Design review: an antibody Fv against an orphan protein from Gammaproteobacteria

The target is an orphan protein from Gammaproteobacteria, and the binder is an antibody Fv with a heavy and a light chain. The covered surface combines lysine-rich helix, a strand edge and a polar loop. It carries several positive charges, with a tyrosine and a methionine among them offering places to pack. Every structure and every binding outcome in this document was computed by a prediction model; none was measured.

Target sequence: MSLGIVSLLFYSQVSLAAVQDEINHLLGFVASTHCQYERNGEYHLGPKALAHIEKKYAYYKKEIKTAEDFIALSATKSSMSGREYLVHCPNQTVIPSKTWLLMELKAFRSLKAAQ

Starting design: VH: EVQLVQSGAEVKKPGASVKVSCKASGYGATINEVYWVRQAPGQGLEWIGEIDDLDDYINFNEKFKSRATLTVDTSTSTAYLELSSLRSEDTAVYYCARDKKTSYWGQGTLVTVSS VL: DIQMTQSPSSLSASVGDRVTITCKASQNIKKYLAWFQQKPGKAPKGLIYSATKLFSGVPSRFSGSGSGTDFTLTISSLQPEDFATYYCQQYSSTPDTFGQGTKVEIK

Co-folded model of the target and the binder:
Amino acid sequence: MSLGIVSLLFYSQVSLAAVQDEINHLLGFVASTHCQYERNGEYHLGPKALAHIEKKYAYYKKEIKTAEDFIALSATKSSMSGREYLVHCPNQTVIPSKTWLLMELKAFRSLKAAQ
Amino acid sequence: EVQLVQSGAEVKKPGASVKVSCKASGYGATINEVYWVRQAPGQGLEWIGEIDDLDDYINFNEKFKSRATLTVDTSTSTAYLELSSLRSEDTAVYYCARDKKTSYWGQGTLVTVSS
Amino acid sequence: DIQMTQSPSSLSASVGDRVTITCKASQNIKKYLAWFQQKPGKAPKGLIYSATKLFSGVPSRFSGSGSGTDFTLTISSLQPEDFATYYCQQYSSTPDTFGQGTKVEIK
């Protein structure tokens, strides 16, 4: 099926671009947050949280194939201490960074699917 | 394959400081996550502390916390342990190790503290 | 701090013997236990991590078992190069702590 072969190649290229779009969205979401990002007991504003996540992203880049991999490896927990990163938003329950970013990823995917 | 190469043996007087280096070398060598262990002559192994430069995380065995400093220079792929206010009981071989799940250990650095 | 207690402190054995070393933690460390081999004048070498998993390049005669507080390192058929001191290490919580070591000597 020549159309099926072309579709698989396009899905592969779109999937790579889609993954990069998803990761870029999550990075922007972190950069612009008004929440405080807690890492190993220290609190950080959006730009500093972004800088840290980008550092881990660069370190784990070869292992990251999906936006979920990006979240798990770059934005979930300290590998050495094992402590989860936490997000403190005004008037909201503290939630893990993993949960926060997975919720945003789901929302982003829903928006893209409606387009 | 990664190697950890430590600085050479040191002889110090009580009250001095020592700075031991641990350089990662080899293909794909990076150093972000390091822990330090020492072994006094004829004795077992003692954990000193750990540093994760990706997370800006440092933790010490309380015994050493007031006298030990851990740093990482990612530009040179080198980790450092500095121990101040040396005493004779600090005489030991000092080892660096990378990641708690790998077997990469430095060759050890003998620090001798004598009057 | 989590205390790690190894048994025995030393043992004498012959080539071909089955050797068993135990390590007990003062509290539950789940599977976060490693075993190391150290020869005189050398850095420790990893044998087992996560209680049961062999590091790359470690001979299959080495095996680890246990979880929680009781752990065992077994050498199924001791070889001449296995005469060394063996340490367990917990990495469940900081500070990491080591057992006092078990010296395996030739009989």
């Amino acid at each position: 099926m020549s159309l099926g072969i072309v579709s698989l190649l396009f899905y592969s290229q779109v999937s790579l671009a889609a993954v990069q779009d998803e990761i870029n969205h999550l990075l922007g979401f972190v950069a612009s947050t008004h929440c405080q990002y807690e890492r190993n007991g220290e609190y950080h504003l959006g730009p500093k949280a972004l800088a840290h996540i980008e550092k881990k992203y660069a370190y784990y880049k070869k292992e990251i194939k999906t936006a979920e991999d990006f979240i798990a490896l770059s934005a979930t927990k300290s590998s050495m201490s094992g402590r989860e990163y936490l997000v403190h938003c005004p008037n909201q329950t503290v939630i893990p960074s993993k949960t926060w970013l997975l919720m945003e990823l789901k929302a982003f995917r829903s928006l893209k699917a409606a387009q | 394959e990664v190697q950890l190469v430590q600085s050479g043996a040191e002889v110090k007087k009580p009250g001095a400081s020592v700075k031991v280096s641990c350089k990662a070398s080899g293909y794909g060598a990076t150093i972000n996550e390091v822990y330090w262990v020492r072994q006094a002559p004829g004795q077992g192994l003692e954990w000193i502390g750990e540093i994760d430069d990706l997370d800006d995380y440092i933790n010490f065995n309380e015994k050493f916390k007031s006298r030990a400093t851990l740093t990482v220079d990612t530009s040179t792929s080198t980790a450092y342990l500095e121990l101040s206010s040396l005493r004779s009981e600090d005489t030991a071989v000092y080892y660096c190790a990378r990641d708690k799940k790998t077997s990469y250990w430095g060759q050890g650095t003998l620090v001798t503290v004598s009057s | 701090d989590i205390q790690m207690t190894q048994s025995p402190s030393s043992l004498s054995a012959s080539v071909g013997d089955r050797v068993t070393i135990t390590c007990k933690a003062s509290q539950n460390i789940k599977k976060y236990l490693a075993w190391f081999q150290q020869k005189p004048g050398k850095a420790p070498k990893g044998l087992i991590y996560s209680a049961t998993k062999l590091f790359s390049g470690v001979p299959s005669r080495f095996s680890g078992s246990g979880s929680g507080t009781d752990f065992t390192l077994t050498i199924s058929s001791l070889q001449p190069e296995d005469f060394a001191t063996y340490y367990c290490q917990q990495y469940s919580s900081t500070p990491d702590t080591f057992g006092q070591g078990t010296k395996v000597e030739i009989k």

Residues are numbered sequentially along each chain. In the starting model the heavy chain's second CDR does most of the work. Heavy D55 hydrogen-bonds to target H52, S78 and Y85, pairs with the charge of K56, and uses its backbone to bond R39. Heavy D53 and D56 form salt bridges with target K55 and R39. Heavy L54 packs against K55 and Y59, and heavy Y57 lies over N40, M80 and S81. From the first CDR, heavy N32 packs on target Y59, while heavy E33 hydrogen-bonds to S79 and touches M80. The starting design is the first working design.

Trial 1 makes the mutations heavy T30W/D56P. With both introduced, the predicted affinity of the binder for the target falls, so the working design stays. Heavy T30 had only a slight contact with target Y59, whereas heavy D56 held a salt bridge with R39. The variant has no reliable modelled pose, so only the old contacts can guide us. Proline carries no charge to offer R39, which may account for part of the loss, though the tryptophan could also contribute.

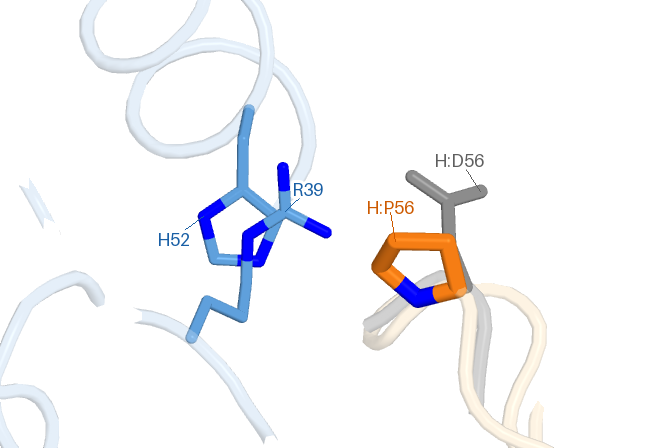
Heavy D56P laid onto the earlier design's pose, with the old side chain in gray, the new one in orange and target residues R39 and H52 in blue. The close-ups each come from a single predicted structure, whose polar contacts are dashed; the text counts only contacts that most of the models share.

Trial 2 makes the mutations heavy D53Q/D56E. The pair likely makes the binder neither tighter nor looser than the working design, which is kept. Heavy D53 paired with target K55 through both its charge and its backbone, and heavy D56 paired with R39. Glutamine gives up the charge at 53, but glutamate keeps it at 56, which may be why the pair is tolerated. The new contacts are not modelled with confidence.

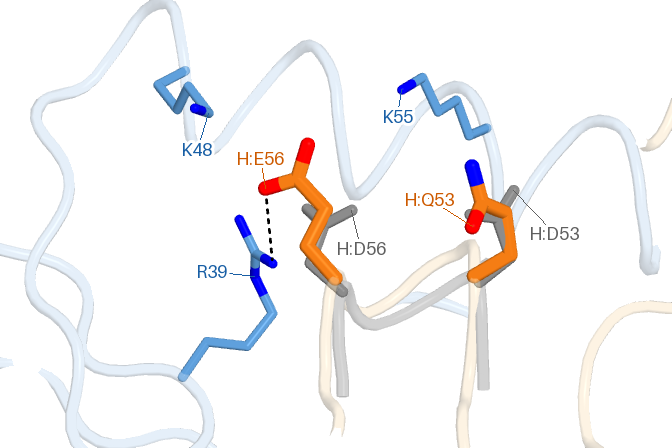
Heavy D56E and D53Q, shown with target residues R39, K48 and K55.

Trial 3 is a variant with the mutations heavy N32P/Y57S, and its predicted verdict is neutral for binding. The working design is unchanged. Heavy N32 packed on target Y59, and heavy Y57 covered N40, M80 and S81. Both replacements are smaller or less able to hydrogen-bond, so a loss would have been a fair guess. The old contacts do not explain why none is predicted, and the variant's own pose is too uncertain to help.

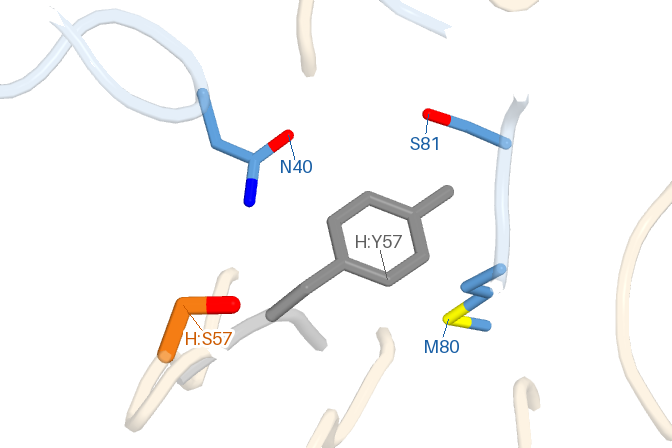
Heavy Y57S, shown with target residues N40, M80 and S81.

Trial 4 makes the mutations heavy L54Y/Y57F. With them in place, the binder's affinity is expected to fall, and the working design stands. Heavy L54 packed on target K55 and Y59 and gave a backbone hydrogen bond to H52. Phenylalanine at 57 keeps the ring and drops only the hydroxyl, while tyrosine at 54 is much bulkier than leucine. That extra bulk may fit poorly, but the model gives no dependable pose and the two changes cannot be separated.

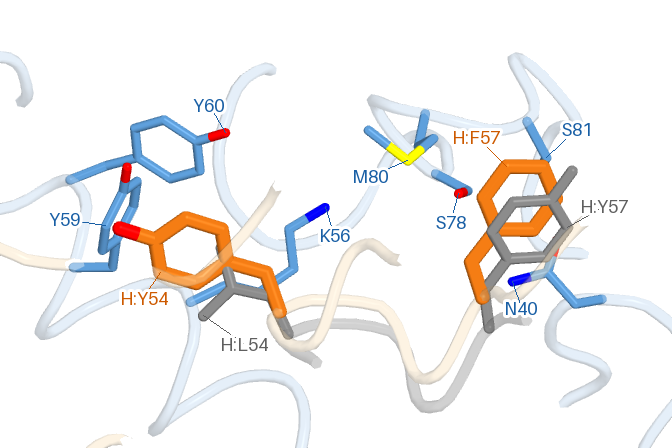
Heavy L54Y and Y57F laid onto the earlier design's pose, shown with target residues N40, K56, Y59, Y60, S78, M80 and S81.

Trial 5 makes the mutations heavy V34L/E50D, which likely give a looser binder than the working design. Neither is carried forward. Heavy E50 packed on target M80, and heavy V34 grazed the same methionine. Aspartate keeps the negative charge of glutamate but is shorter, so it may reach M80 less well. The leucine could equally be at fault, and the variant's contacts are unresolved.

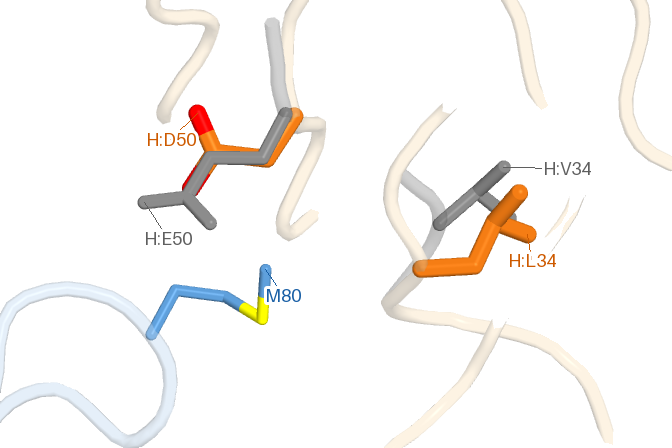
Heavy E50D and V34L, shown with target residue M80.

Trial 6 is a variant with the mutations heavy D55M/Y57D, and its predicted verdict is destabilizing for binding. The working design remains. Heavy D55 was the busiest residue in the interface, with its hydrogen bonds to target H52, S78 and Y85 and its salt bridge with K56. Methionine has no charge and cannot replace that salt bridge, a likely reason for some of the loss. Aspartate at 57 also replaces a large ring with a small charged group, and its share is unknown because no trustworthy pose is available.

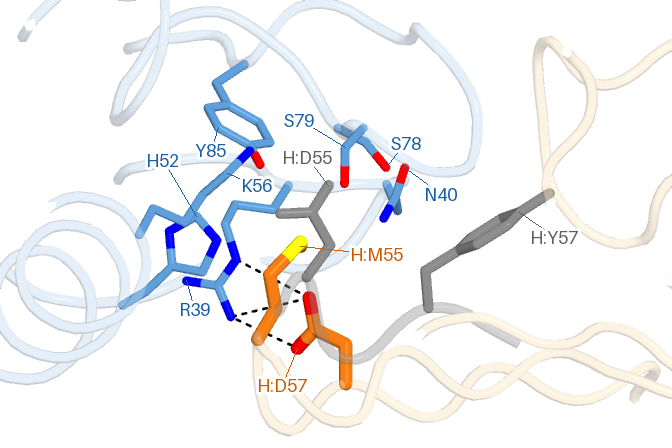
Heavy D55M and Y57D, shown with target residues R39, N40, H52, K56, S78, S79 and Y85.

Trial 7 makes the mutations heavy E33D/Y57L. With the pair introduced, the modelled affinity for the target falls, and the working design is kept. Heavy E33 hydrogen-bonded to target S79 and packed on M80; heavy Y57 lay over N40, M80 and S81. Aspartate preserves the charge at 33, whereas leucine has no polar group to offer N40 or S81. The leucine is therefore a plausible culprit, but neither change is tested alone here and the new pose is unclear.

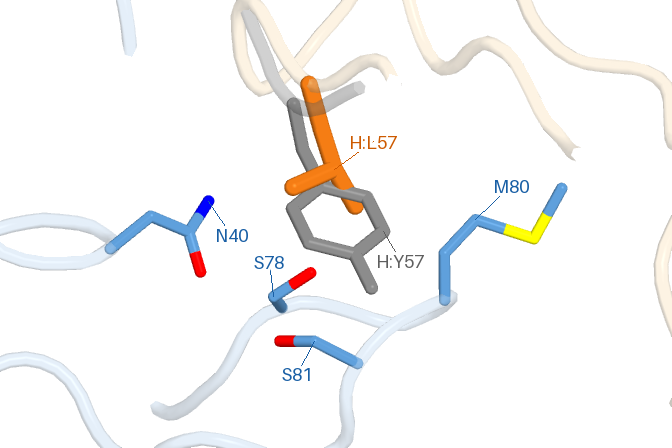
Heavy Y57L, shown with target residues N40, S78, M80 and S81.

Trial 8 makes the mutations heavy Y57N/N59Q, which likely give a tighter binder than the working design. Both are carried forward. Heavy N57 still packs on target N40 but gives up M80 and S81. Heavy N59 had no lasting contact, while Q59 uses its side chain to hydrogen-bond the backbone of N40. Elsewhere, heavy E50 gains a salt bridge with R83, D55 a hydrogen bond to N40, and N32 one to Y59 in place of packing. Against this, heavy E33 loses its bond to S79 and L54 its packing on K55. Two polar amides probably suit the polar surface around N40, though the credit belongs to the pair.

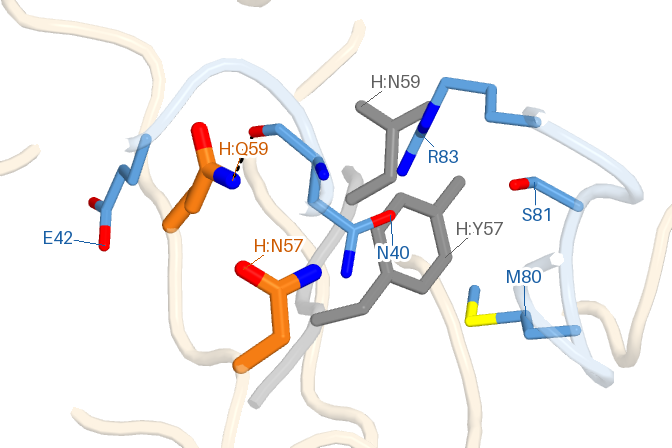
Heavy Y57N and N59Q, shown with target residues N40, E42, M80, S81 and R83.

Trial 9 makes the mutations heavy D56K and light S92T. The predicted verdict is strongly destabilizing for binding, and the working design stays. In this design heavy D56 forms its salt bridge with target K55 rather than R39, while light S92 only brushes R83. Lysine at 56 would put a positive charge where its partner is also positive, so repulsion is the likeliest reason. Threonine is a modest change by comparison, but its effect is not isolated, and the variant's pose is not reliable.

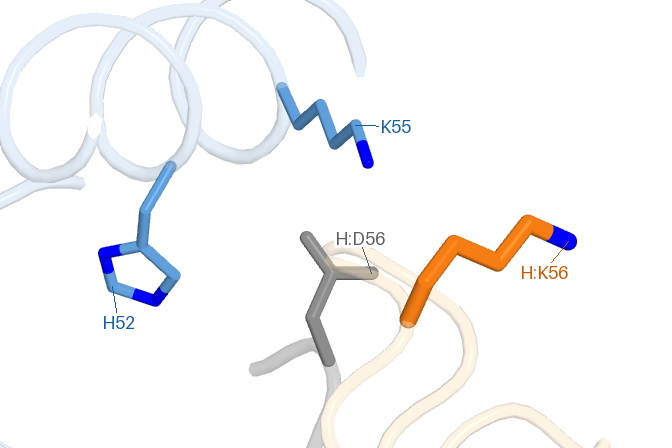
Heavy D56K, shown with target residues H52 and K55.

Trial 10 makes the mutations heavy K100S/K101S. With both introduced, the binder's predicted affinity falls sharply, and the working design is retained. Heavy K100 bonded backbone to backbone with target M80 and packed on S81; heavy K101 made slight contact with S79 and M80. Serine is much shorter than lysine, so lost packing may matter. Yet K100 also sat near the like charge of target R83, and removing it might have been expected to help. The contacts do not fully explain so large a drop.

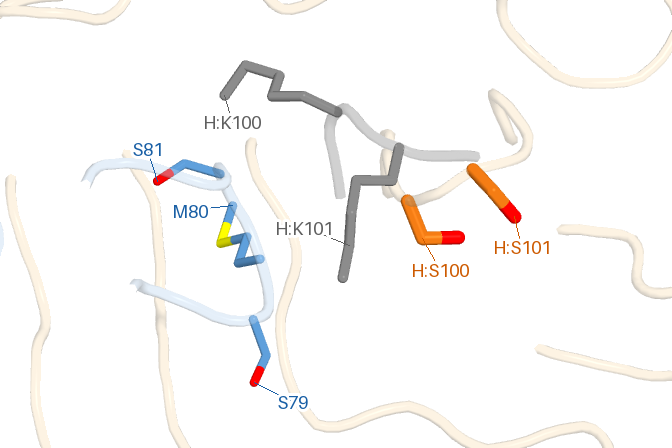
Heavy K100S and K101S laid onto the earlier design's pose, shown with target residues S79, M80 and S81.

Trial 11 makes one mutation, heavy D56S, which likely makes the binder looser than the working design. It is not carried forward. Heavy D56 paired with target K55 through its charge. Serine is polar but uncharged, so it cannot form that salt bridge. Because nothing else changes, the predicted loss belongs to this position, even though the model does not settle where the serine goes.

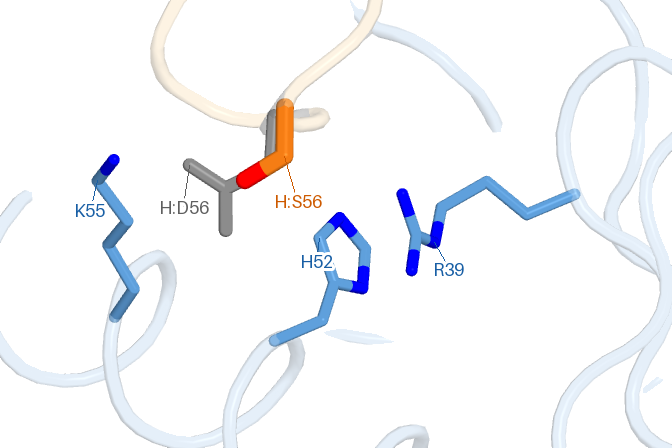
Heavy D56S, shown with target residues R39, H52 and K55.

Trial 12 is a variant with the single mutation heavy D53W, and its predicted verdict is stabilizing for binding. It joins the working design. Heavy D53 reached target K55 through a backbone hydrogen bond. W53 keeps that bond and adds packing on K55 and Y59. A broad aromatic side chain plausibly gains more from the tyrosine and the lysine's long carbon chain than the small acid did, and here the gain can be assigned to one residue.

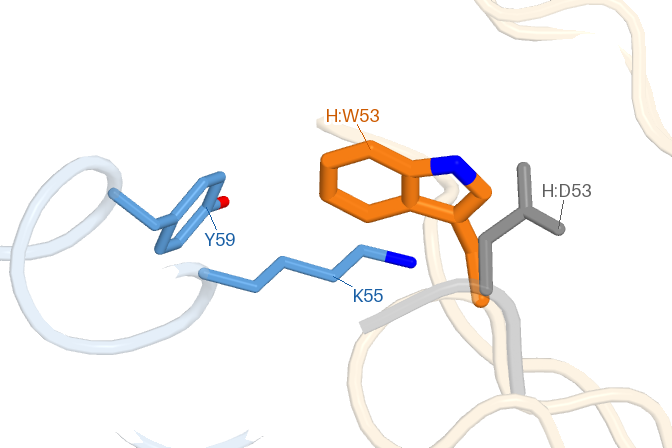
Heavy D53W, shown with target residues K55 and Y59.

Trial 13 makes the mutations heavy N32D/K100I. With them introduced, the computed affinity falls, leaving the working design as it was. Heavy N32 both hydrogen-bonded to and packed on target Y59; D32 keeps only the hydrogen bond. Heavy I100 keeps the backbone pairing with M80 but loses the packing on S81. Thinner packing at both sites probably contributes, with no way to divide the loss between them.

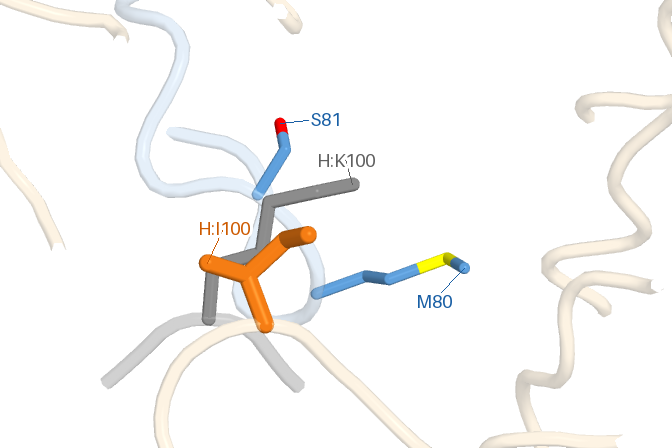
Heavy K100I, shown with target residues M80 and S81.

Trial 14 makes the mutations heavy D55P and light Y91R, which likely give a far looser binder than the working design. Neither is kept. Heavy D55 loses all its steady contacts, including the salt bridge with target K56 that uncharged proline cannot make. Light Y91 had packed on S81 and bonded R83 through its backbone; R91 instead packs on M80 and S81, and its side chain bonds the backbone of M80. The whole pose shifts. Heavy E50 loses its salt bridge with R83, W53 its backbone bond to K55, and L54 its packing on Y59. New bonds from heavy E33 to S79 and from the backbone of light S92 to R83 do not make up for this in the prediction.

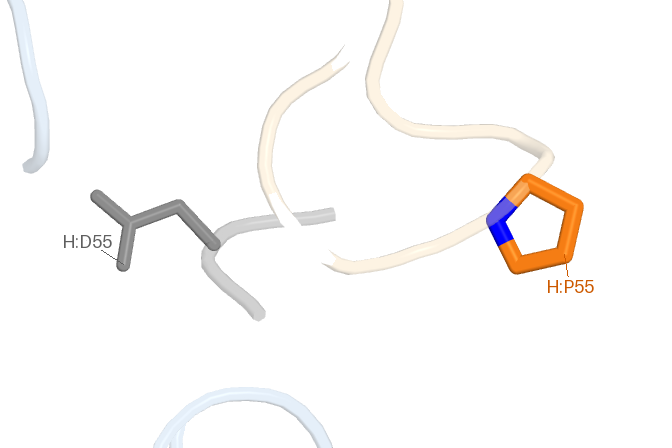
Heavy D55P, with the old binder laid onto the new pose and no target residue close enough to be drawn.

Trial 15 is a variant with the mutations heavy E33D/D99M, and its predicted verdict is stabilizing for binding. Both enter the working design. Heavy D33 still packs on target M80, while M99 touches it less than D99 did. The side chain of heavy K100 now hydrogen-bonds the backbone of S79, at the cost of its backbone pairing with M80 and its packing on S81. Heavy K101 no longer sits near the like charge of target K77, which may ease some repulsion. Otherwise the contacts look no richer, so the gain is only partly explained.

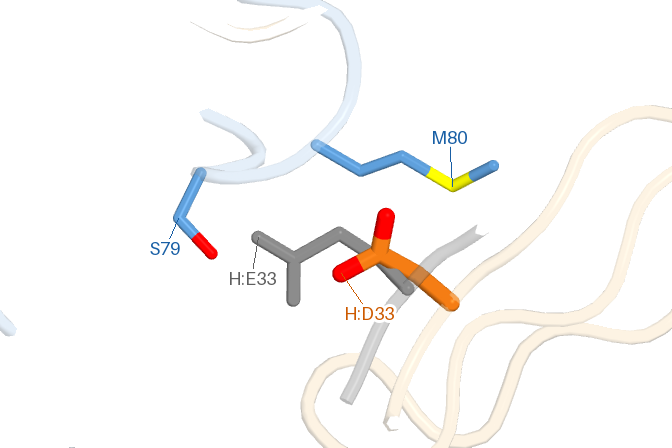
Heavy E33D, shown with target residues S79 and M80.

Trial 16 makes one mutation, heavy L54F. With it introduced, the predicted affinity falls steeply, and the working design is kept. Heavy L54 packed on target K56, Y59 and Y60; F54 keeps the first two and loses Y60. Nearby, heavy D55 loses its salt bridge with K56 and its packing on S78, and light K31 loses its salt bridge with E84. The larger ring probably disturbs its neighbors more than it adds contact of its own.

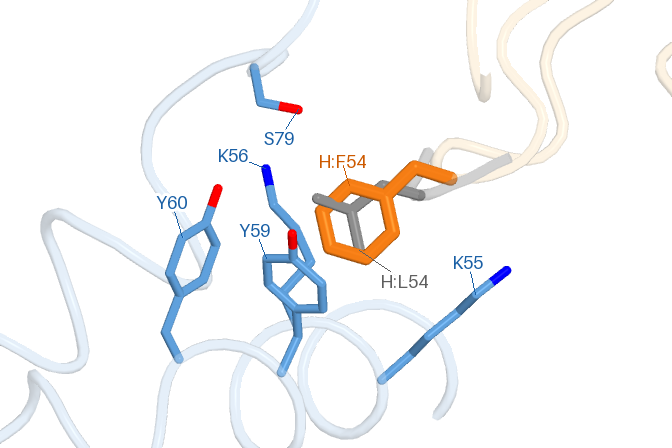
Heavy L54F, shown with target residues K55, K56, Y59, Y60 and S79.

Trial 17 makes the mutations heavy N32P and light S92G, which likely make the binder looser than the working design. Neither is carried forward. Heavy N32 now had only a slight contact with target Y59, and light S92 a slight one with R83; both replacements lose theirs. Heavy D52 gains a hydrogen bond to S78, but K100 loses its bond to the backbone of S79. Proline and glycine have no polar side chain to offer, a possible but incomplete explanation.

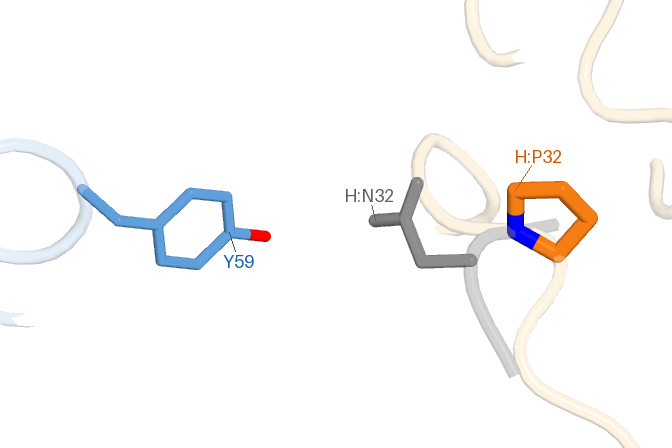
Heavy N32P, shown with target residue Y59.

The best design overall is therefore the one reached in trial 15, which carries heavy E33D, D53W, Y57N, N59Q and D99M. It is predicted to bind far better than the starting design, and its interface is modelled with moderate confidence.

Final design: VH: EVQLVQSGAEVKKPGASVKVSCKASGYGATINDVYWVRQAPGQGLEWIGEIDWLDDNIQFNEKFKSRATLTVDTSTSTAYLELSSLRSEDTAVYYCARMKKTSYWGQGTLVTVSS VL: DIQMTQSPSSLSASVGDRVTITCKASQNIKKYLAWFQQKPGKAPKGLIYSATKLFSGVPSRFSGSGSGTDFTLTISSLQPEDFATYYCQQYSSTPDTFGQGTKVEIK

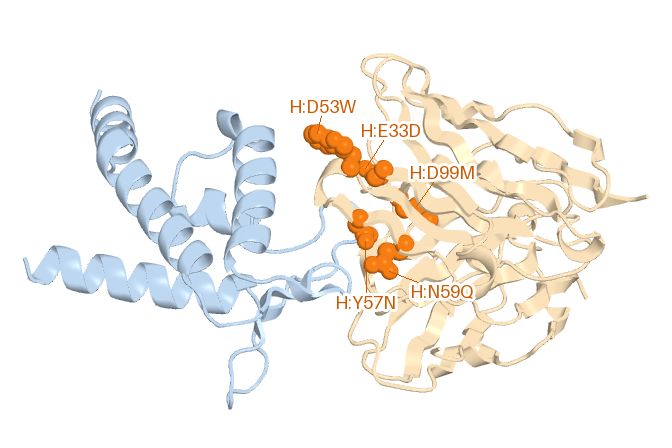
The whole final complex, with the target in pale blue, the binder in pale orange and the side chains that differ from the start as orange spheres.

What the predictions favor for this target is a second heavy-chain CDR that answers positive charge with acid and packs beside it. Position 56 should stay acidic: serine alone loses, lysine loses badly in a pair, and glutamate is tolerated in a pair. Aspartate at 55 serves target K56, R39 and the polar residues around them, and both replacements lose, though each came with another mutation. Position 53 favors a broad aromatic over K55 and Y59. Position 54 favors leucine; phenylalanine alone is sharply worse, and tyrosine loses in a pair.

Near target N40, asparagine at heavy 57 with glutamine at 59 is the favored pair. Serine at 57 was tolerated in combination, while phenylalanine, leucine and aspartate all appeared in losing pairs, which hints at an uncharged polar side chain. Glutamate at heavy 50 can reach R83, and its shorter cousin lost alongside another change. Lysine at heavy 100 is worth keeping, since serine and isoleucine both lost in pairs. Heavy 33 is less settled: aspartate lost beside Y57L but gained beside D99M. Asparagine at 32 is a cautious choice, because proline was neutral in one pair and worse in another. On the light chain, K31 and Y32 engage E84, Y32 also packs on R83, and Y91 packs on S81; changes at 91 and 92 appeared only in losing pairs. Above all, avoid placing positive charge opposite K55, removing the acids at 55 and 56, or crowding position 54 with a ring.